Scientist: A phenylalanine lies on a strand amid the helical residues of this site. The target is a sugar ABC transporter ATP-binding protein, and the binder is a nanobody.

Target: MSKSLKDLIASDIDLVFMQLEDFGEVHKIEGKSITIIIDNDTLVTMKNGNILGVAESDTLIFARTEDLEGEKAPGSALNVDGRECTVDSWAENLGITQIALHHTRMV

Starting nanobody: EVQLQASGGGFVQPGGSLRLSCAASGSTSIFFLTGWFRQAPGKEREFVSAITAGSRIISYYADSVKGRFTISRDNSKNTVYLQMNSLRAEDTATYYCAPAHFVNGEFLFDYWGQGTQVTVSS

Predicted starting complex, target first:
């Protein structure tokens, strides 16, 4: 039997930290400049996999958990680059936080 | 949004070599991992190899290809290669490449494009 892919790479979260270092861009989150990746291709995968809560999301971001001020529940406000967004999903795994959100309607 | 295209398949005799290419079209860098998979008729798709994106290169291989296949990338061309040496009849399959996505603590490979056929026969 071949090893499963999970067995080969399951414990190497360093891959996500490496991606933040190489491809991350600075954005203002709640007025603070932090490095994030905007990864809307992964958002499409999440929607196709029927992940709850992200059907209306328009943006997915990755950030180091230590750069954020703590988890926010779905429905909470989050300011991104001066624009008000609503959190749809907040997942923390081994020092990485993944947030799905949508821009809040102004009218 | 990443769109990956596998190419470079062909007809080759046992013991021969082929190099497959996986190129992104109309998009930026491949995030996290790019993986190669294969599927022979009547069998399930199986993992072949994967390589990290970014500055630190880490390569992964299924036991069945280790020592015969080499994965590499050329960031200037935004292309991942699979060099297949010492090919055997059991390597006959359609080969696919796909990017990995990080979802809720797991790497998932999705967006399976068209594959490229590799046929190893005398």
């Amino acid at each position: 039997m071949s090893k499963s892919l999970k067995d080969l790479i399951a414990s190497d979260i360093d891959l996500v930290f490496m991606q933040l270092e190489d491809f991350g861009e600075v954005h203002k989150i709640e007025g603070k400049s932090i490095t994030i990746i905007i990864d809307n291709d992964t958002l499409v995968t999440m929607k196709n996999g029927n992940i709850l809560g992200v059907a209306e999301s328009d943006t997915l971001i990755f950030a180091r958990t230590e750069d954020l001020e703590g988890e926010k529940a779905p429905g909470s406000a989050l300011n991104v680059d001066g624009r008000e967004c609503t959190v749809d999903s907040w997942a923390e795994n081994l020092g990485i936080t993944q947030i799905a959100l949508h821009h809040t309607r102004m009218v | 949004e990443v769109q990956l295209q596998a190419s470079g398949g062909g007809f080759v005799q046992p013991g021969g070599s082929l190099r497959l290419s996986c190129a992104a079209s109309g998009s930026t860098s491949i995030f996290f991992l790019t993986g190669w998979f294969r599927q022979a008729p009547g069998k399930e798709r199986e993992f072949v190899s994967a390589i990290t994106a970014g500055s630190r290169i880490i390569s992964y291989y299924a036991d069945s290809v280790k020592g015969r296949f080499t994965i590499s990338r050329d960031n200037s061309k935004n292309t991942v290669y699979l060099q297949m040496n010492s090919l055997r009849a059991e390597d006959t399959a359609t080969y696919y490449c796909a990017p990995a996505h990080f979802v809720n603590g797991e790497f998932l490979f999705d967006y399976w494009g068209q594959g490229t056929q590799v046929t190893v026969s005398s």

How do they meet?

Colleague: Every structure and outcome here is computed rather than measured. Numbering runs sequentially along each chain. The nanobody's CDR1 and CDR3 loops cover that phenylalanine, target Phe62, and nearby nonpolar residues. CDR2 reaches target Asp22, and the framework rests against target Leu5, Leu8 and Ile9. Each mutant is compared with the parent, the best design so far.

Scientist: What about aspartate in place of Val103 and leucine in place of Gly105, both in CDR3?

Colleague: The valine rests on target Met46, and the glycine grazes Asn93. This mutant is expected to be a weaker binder. It has no reliable pose. Charge beside methionine or crowding in the loop could be responsible.

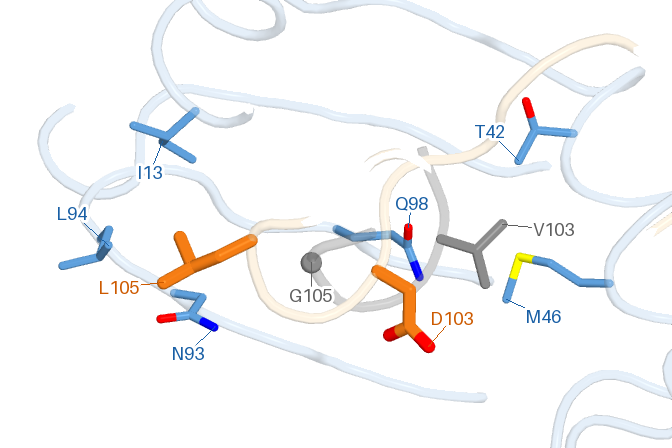
Aspartate in place of Val103 and leucine in place of Gly105 near target Met46 and Asn93, with old side chains gray, new ones orange and target residues blue. Each close-up shows one of several predicted models, with close polar atoms joined by dashes; some don't hold up in repeat predictions, and the text doesn't count them.

Scientist: And leucine in place of Arg56, with asparagine in place of Phe102?

Colleague: Arg56 in CDR2 touches target Met18. Phe102 in CDR3 nestles against target Ile13, Val16 and Phe62, and its backbone hydrogen-bonds to Gln98. The calculation disfavors the pair and cannot place the mutant confidently. A small amide probably suits that oily patch poorly, though either swap may matter.

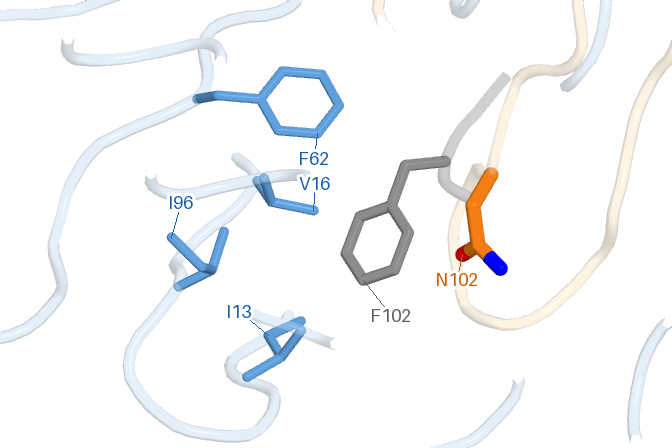
Asparagine in place of Phe102, laid onto the parent's pose beside target Ile13, Val16 and Phe62.

Scientist: What does leucine in place of Ala53 do?

Colleague: This CDR2 alanine brushes target Gln19 and Phe23. Predicted binding is about the same, so the parent stays. Leucine only skims Phe23, apparently burying little of its extra surface.

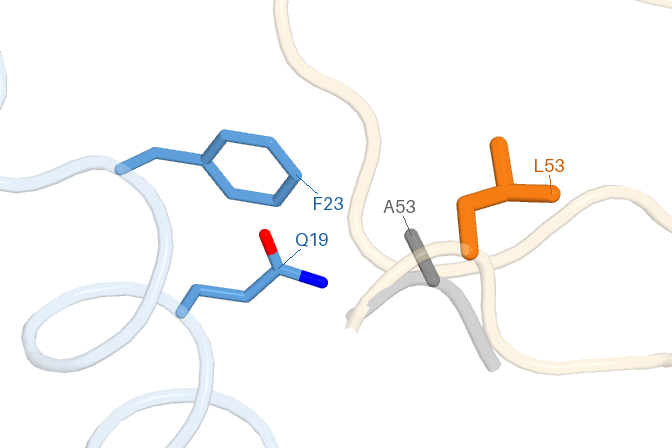
Leucine in place of Ala53, with target Gln19 and Phe23.

Scientist: How about aspartate in place of Phe31, plus methionine in place of Phe102?

Colleague: Phe31 in CDR1 grazes target Gln19, while Phe102 occupies the patch around target Phe62. A weaker binder is expected, and no dependable pose emerges. Flexible methionine may be a poor substitute for a flat ring, but the added charge could also hurt.

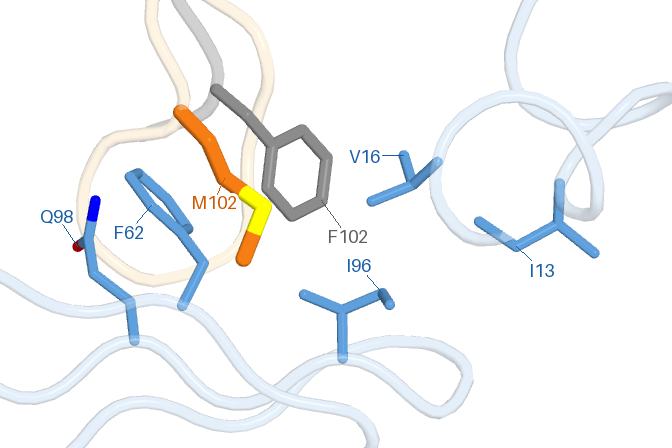
Methionine in place of Phe102, with target Ile13, Val16 and Phe62.

Scientist: And asparagine in place of Gly54, with valine in place of Phe102?

Colleague: Gly54 in CDR2 lightly touches target Gln19, Asp22 and Phe23, and Phe102 sits as before. This pair is disfavored by the calculation, its pose uncertain. Valine may be too short for the patch, or the loop may need glycine's flexibility.

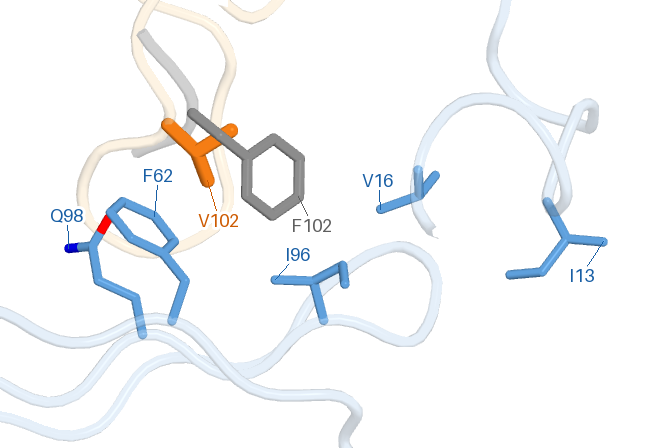
Valine in place of Phe102, with target Ile13, Val16 and Phe62.

Scientist: What happens with tyrosine in place of Phe109?

Colleague: That CDR3 ring leans on target Leu5. The calculation has no real preference, and the parent stays. Tyrosine keeps the contact, suggesting either ring serves, although binder Glu1 loses its backbone hydrogen bond to target Asp41.

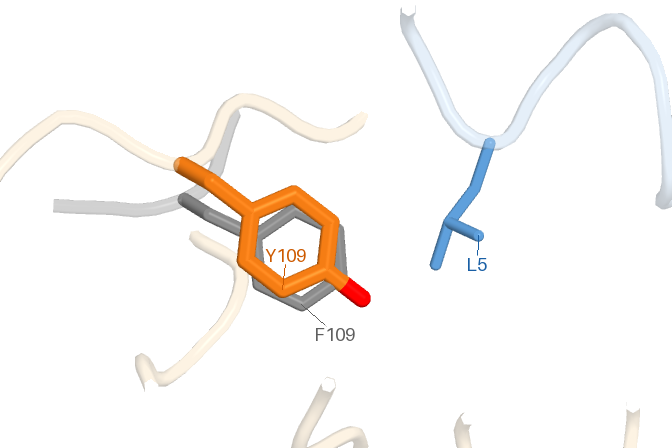
Tyrosine in place of Phe109, with target Leu5.

Scientist: And glutamate in place of Phe107?

Colleague: This CDR3 ring lies against target Ile9, Leu15 and Val16. The mutant is expected to be a weaker binder. No clear pose emerges, plausibly because a carboxylate gains little for shedding water against nonpolar side chains.

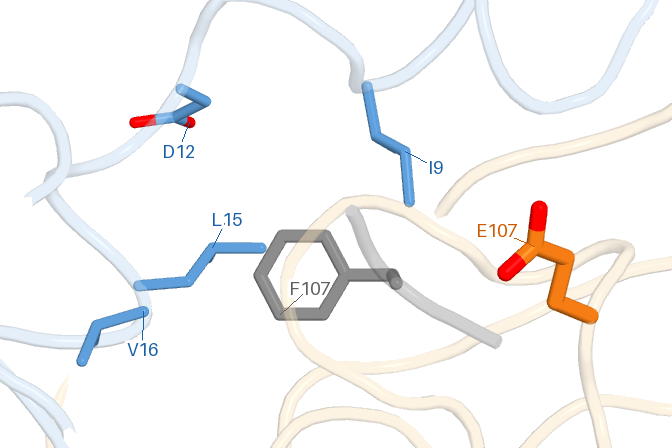
Glutamate in place of Phe107, laid onto the parent's pose beside target Ile9, Leu15 and Val16.

Scientist: What about leucine in place of His101?

Colleague: The histidine, in CDR3, touches target Asp41 and hydrogen-bonds to Thr42. Expected binding hardly changes, so the swap is not kept. Leucine meets target Thr45, while binder Phe102 trades target Ile13 and Val16 for Asn93, Ile96 and Gln98. Gains and losses may cancel.

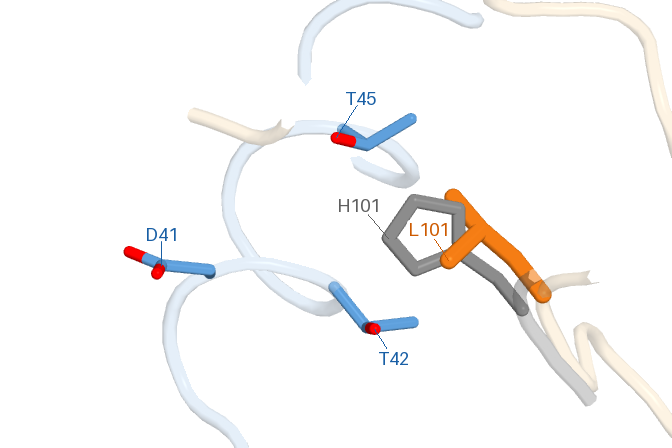
Leucine in place of His101, with target Asp41, Thr42 and Thr45.

Scientist: Consider arginine in place of Ser55 and serine in place of Val103.

Colleague: Ser55 in CDR2 hydrogen-bonds to target Asp22 through both backbone and side chain, and Val103 meets target Met46. The calculation disfavors this mutant and leaves its placement unsettled. Arginine may fit poorly despite its complementary charge, or serine may sacrifice nonpolar packing.

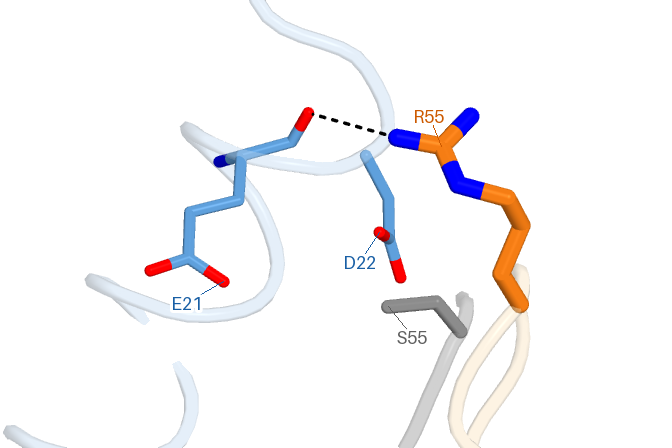
Arginine in place of Ser55, with target Glu21 and Asp22.

Scientist: And glutamine in place of Gly105?

Colleague: The glycine just reaches target Asn93. A weaker binder is expected, with no trustworthy pose. Together with the earlier leucine mutant, this suggests the loop needs glycine's small size or backbone freedom.

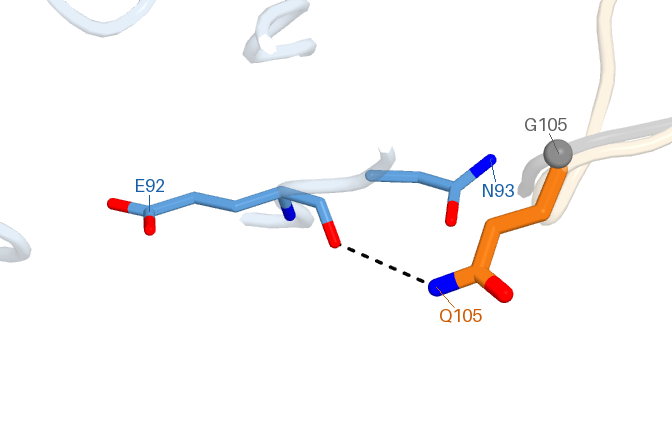
Glutamine in place of Gly105, with target Glu92 and Asn93.

Scientist: What of leucine in place of Ile30, with glutamate in place of Val103?

Colleague: Ile30 in CDR1 brushes target Gln19, and Val103 covers target Met46. The pair is disfavored by the calculation, and its contacts are uncertain. Every mutant with a polar residue at binder position 103 fares worse, hinting at a nonpolar preference, but each carries another swap.

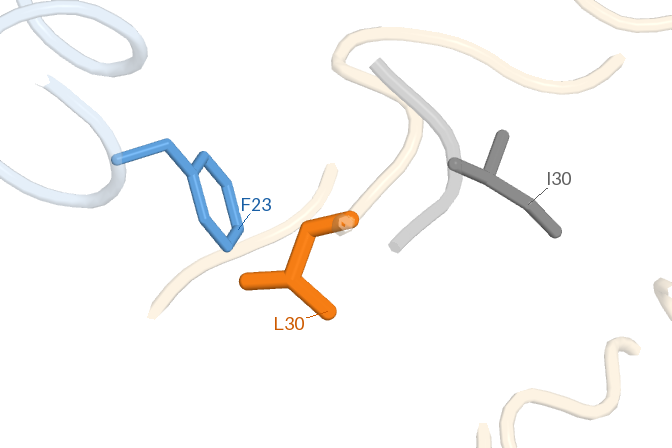
Leucine in place of Ile30, laid onto the parent's pose beside target Phe23.

Scientist: How about arginine in place of Phe32 and tyrosine in place of Phe102?

Colleague: Phe32 in CDR1 touches target Val16, Gln19 and Phe62, sharing the patch with binder Phe102. This mutant is expected to be a stronger binder and becomes the parent. Arginine lies along target Gln19 and Phe23 and forms a salt bridge with Asp39. Tyrosine contacts target Val16 and Gln98, keeping the backbone hydrogen bond. Adding a charge pair while retaining a ring may explain the gain, but neither swap can be credited alone.

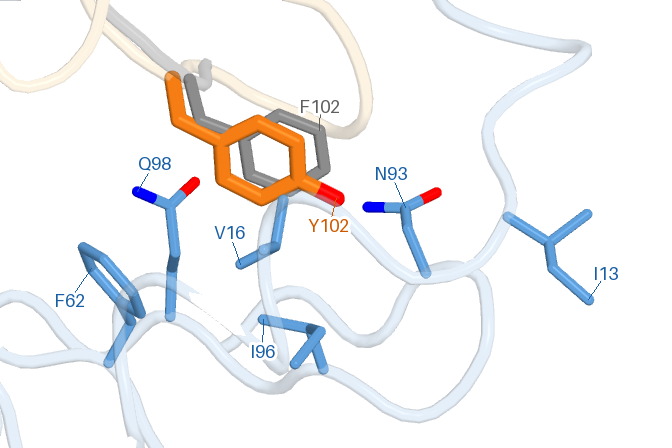
Tyrosine in place of Phe102, with target Val16, Phe62 and Gln98.

Scientist: And valine in place of Tyr111?

Colleague: This CDR3 tyrosine skims target Val44, Thr45 and Asn48. The calculation favors the swap, so it is carried forward. Valine only grazes target Thr45, and binder His101 loses its hydrogen bond to target Thr42. These contacts do not explain the improvement.

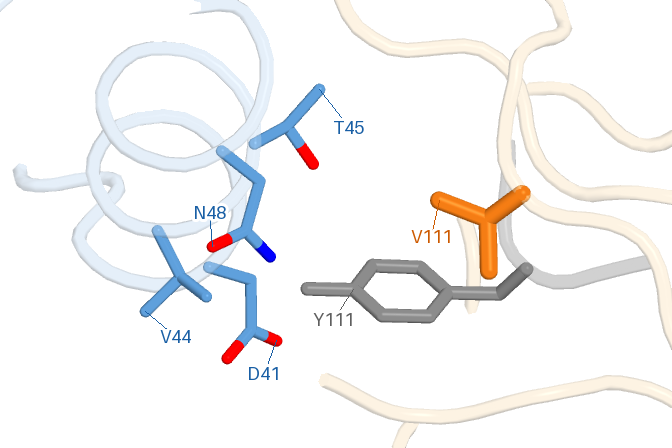
Valine in place of Tyr111, with target Val44, Thr45 and Asn48.

Scientist: What about lysine in place of Ser55, with tryptophan in place of His101?

Colleague: The serine hydrogen-bonds to target Asp22, and the histidine now rests on target Thr42 and Thr45. The mutant is expected to be a far weaker binder. Lysine keeps the backbone bond to Asp22 but loses the side-chain bond. Tryptophan contacts target Asp41, Thr42 and Thr45, hydrogen-bonding to the last. Losing serine's hydroxyl or accommodating the larger ring could be costly.

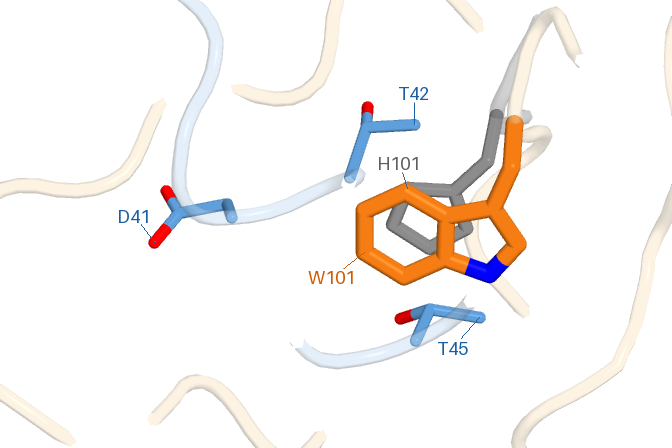
Tryptophan in place of His101, with target Asp41, Thr42 and Thr45.

Scientist: And proline in place of Asp110?

Colleague: This CDR3 aspartate sits against target Thr45. The swap is favored by the calculation and joins the parent. Proline scarcely reaches Thr45, but the pose shifts. Binder Glu1 gains target Val44, binder Phe31 gains target Asp41, and binder Arg32 hydrogen-bonds to the backbone of target Phe17. Some contacts go, including binder Tyr102 with target Val16. Proline may act indirectly by constraining the loop.

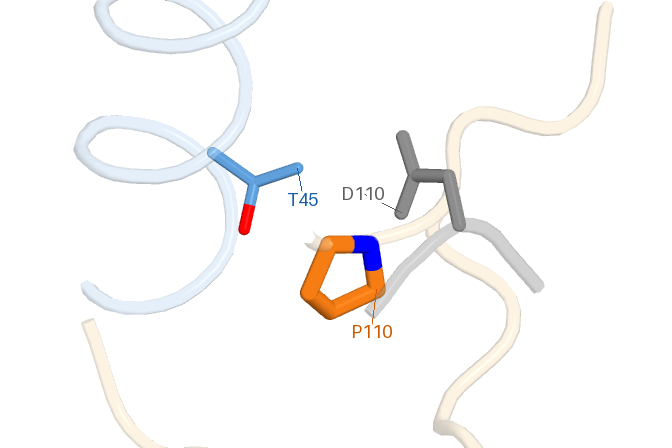
Proline in place of Asp110, with target Thr45.

Scientist: What does tyrosine in place of Phe107 do?

Colleague: The ring now sits among target Leu5, Lys6, Ile9, Ile13 and Phe17. The calculation disfavors the swap. In a shifted pose, tyrosine contacts target Ile9, Leu15 and Val16 and hydrogen-bonds to Gln19, while binder Ser29 and Phe31 lose contacts with target Asp41. As with glutamate, a polar group seems unwelcome in the nonpolar cluster.

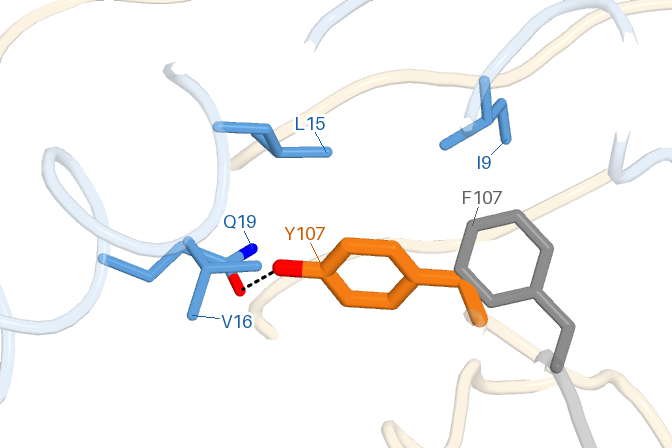
Tyrosine in place of Phe107 near target Ile9, Leu15, Val16 and Gln19, with the parent laid onto the new pose.

Scientist: And valine in place of Leu108?

Colleague: This CDR3 leucine presses against target Thr45 and Met46. A weaker binder is expected. Valine makes no lasting contact, the pose moves, and binder Arg32 loses target Phe17. The shorter side chain probably cannot reach the helix.

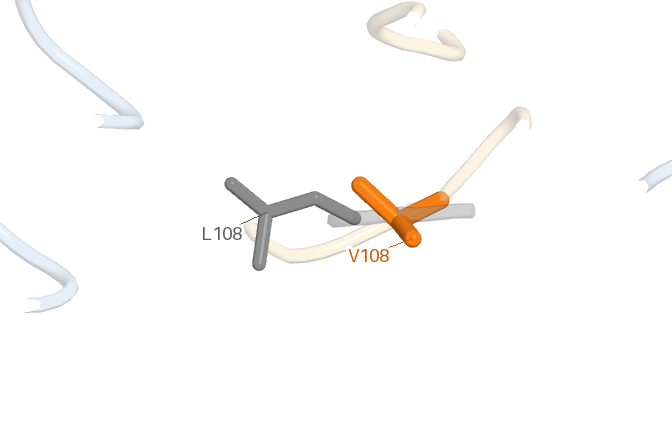
Valine in place of Leu108, with the parent laid onto the new pose and no target residue near enough to draw.

Scientist: How about tyrosine in place of Leu33?

Colleague: That CDR1 leucine fits against target Ile9, Val16 and Phe17. The calculation strongly disfavors the mutant and finds no convincing pose. A larger ring with a polar tip may crowd this nonpolar spot.

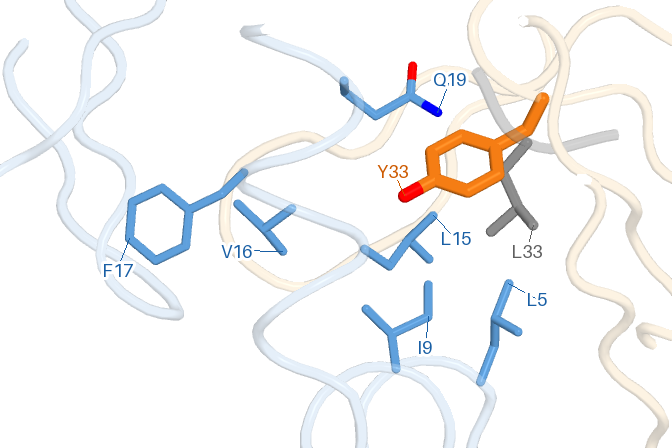
Tyrosine in place of Leu33, with target Ile9, Val16 and Phe17.

Scientist: Which design is best overall?

Colleague: It has arginine in place of Phe32, tyrosine in place of Phe102, proline in place of Asp110 and valine in place of Tyr111. It is expected to be a far stronger binder than the starting nanobody, and its interface is predicted with confidence.

Final nanobody: EVQLQASGGGFVQPGGSLRLSCAASGSTSIFRLTGWFRQAPGKEREFVSAITAGSRIISYYADSVKGRFTISRDNSKNTVYLQMNSLRAEDTATYYCAPAHYVNGEFLFPVWGQGTQVTVSS

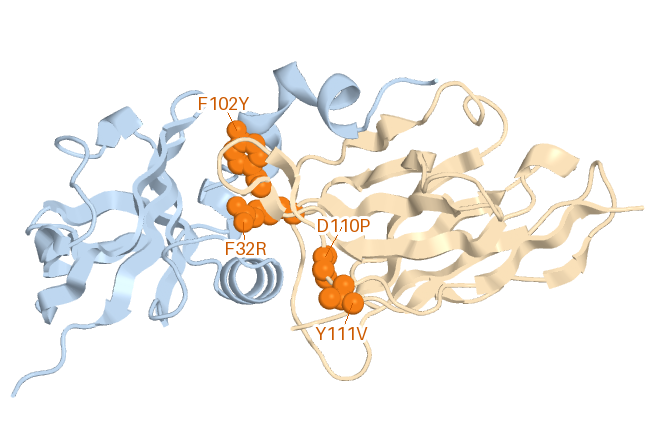
The whole final complex, with the target pale blue, the binder pale orange and side chains that differ from the start as orange spheres.

Scientist: So what does this target want from a binder?

Colleague: The predictions favor nonpolar side chains against the target's helical face from Leu5 to Phe17, especially binder Phe107 and Leu33, supported by framework Phe47 and Tyr60. They favor leucine's reach at binder position 108, beside target Thr45 and Met46. An aromatic ring at binder position 102 and a nonpolar residue at 103 also seem preferred, though only paired swaps support that.

Around this core, the favored design has polar partners: binder Arg32 with target Asp39, binder Ser55 with target Asp22, and the untested pairing of binder Glu106 with target Lys6. In CDR3, the predictions also favor Gly105, Pro110 and Val111, perhaps for loop shape. They argue against polar groups at binder position 107, tyrosine at 33, bulk at 105 and shortening at 108, and, less certainly, against long basic side chains at 55.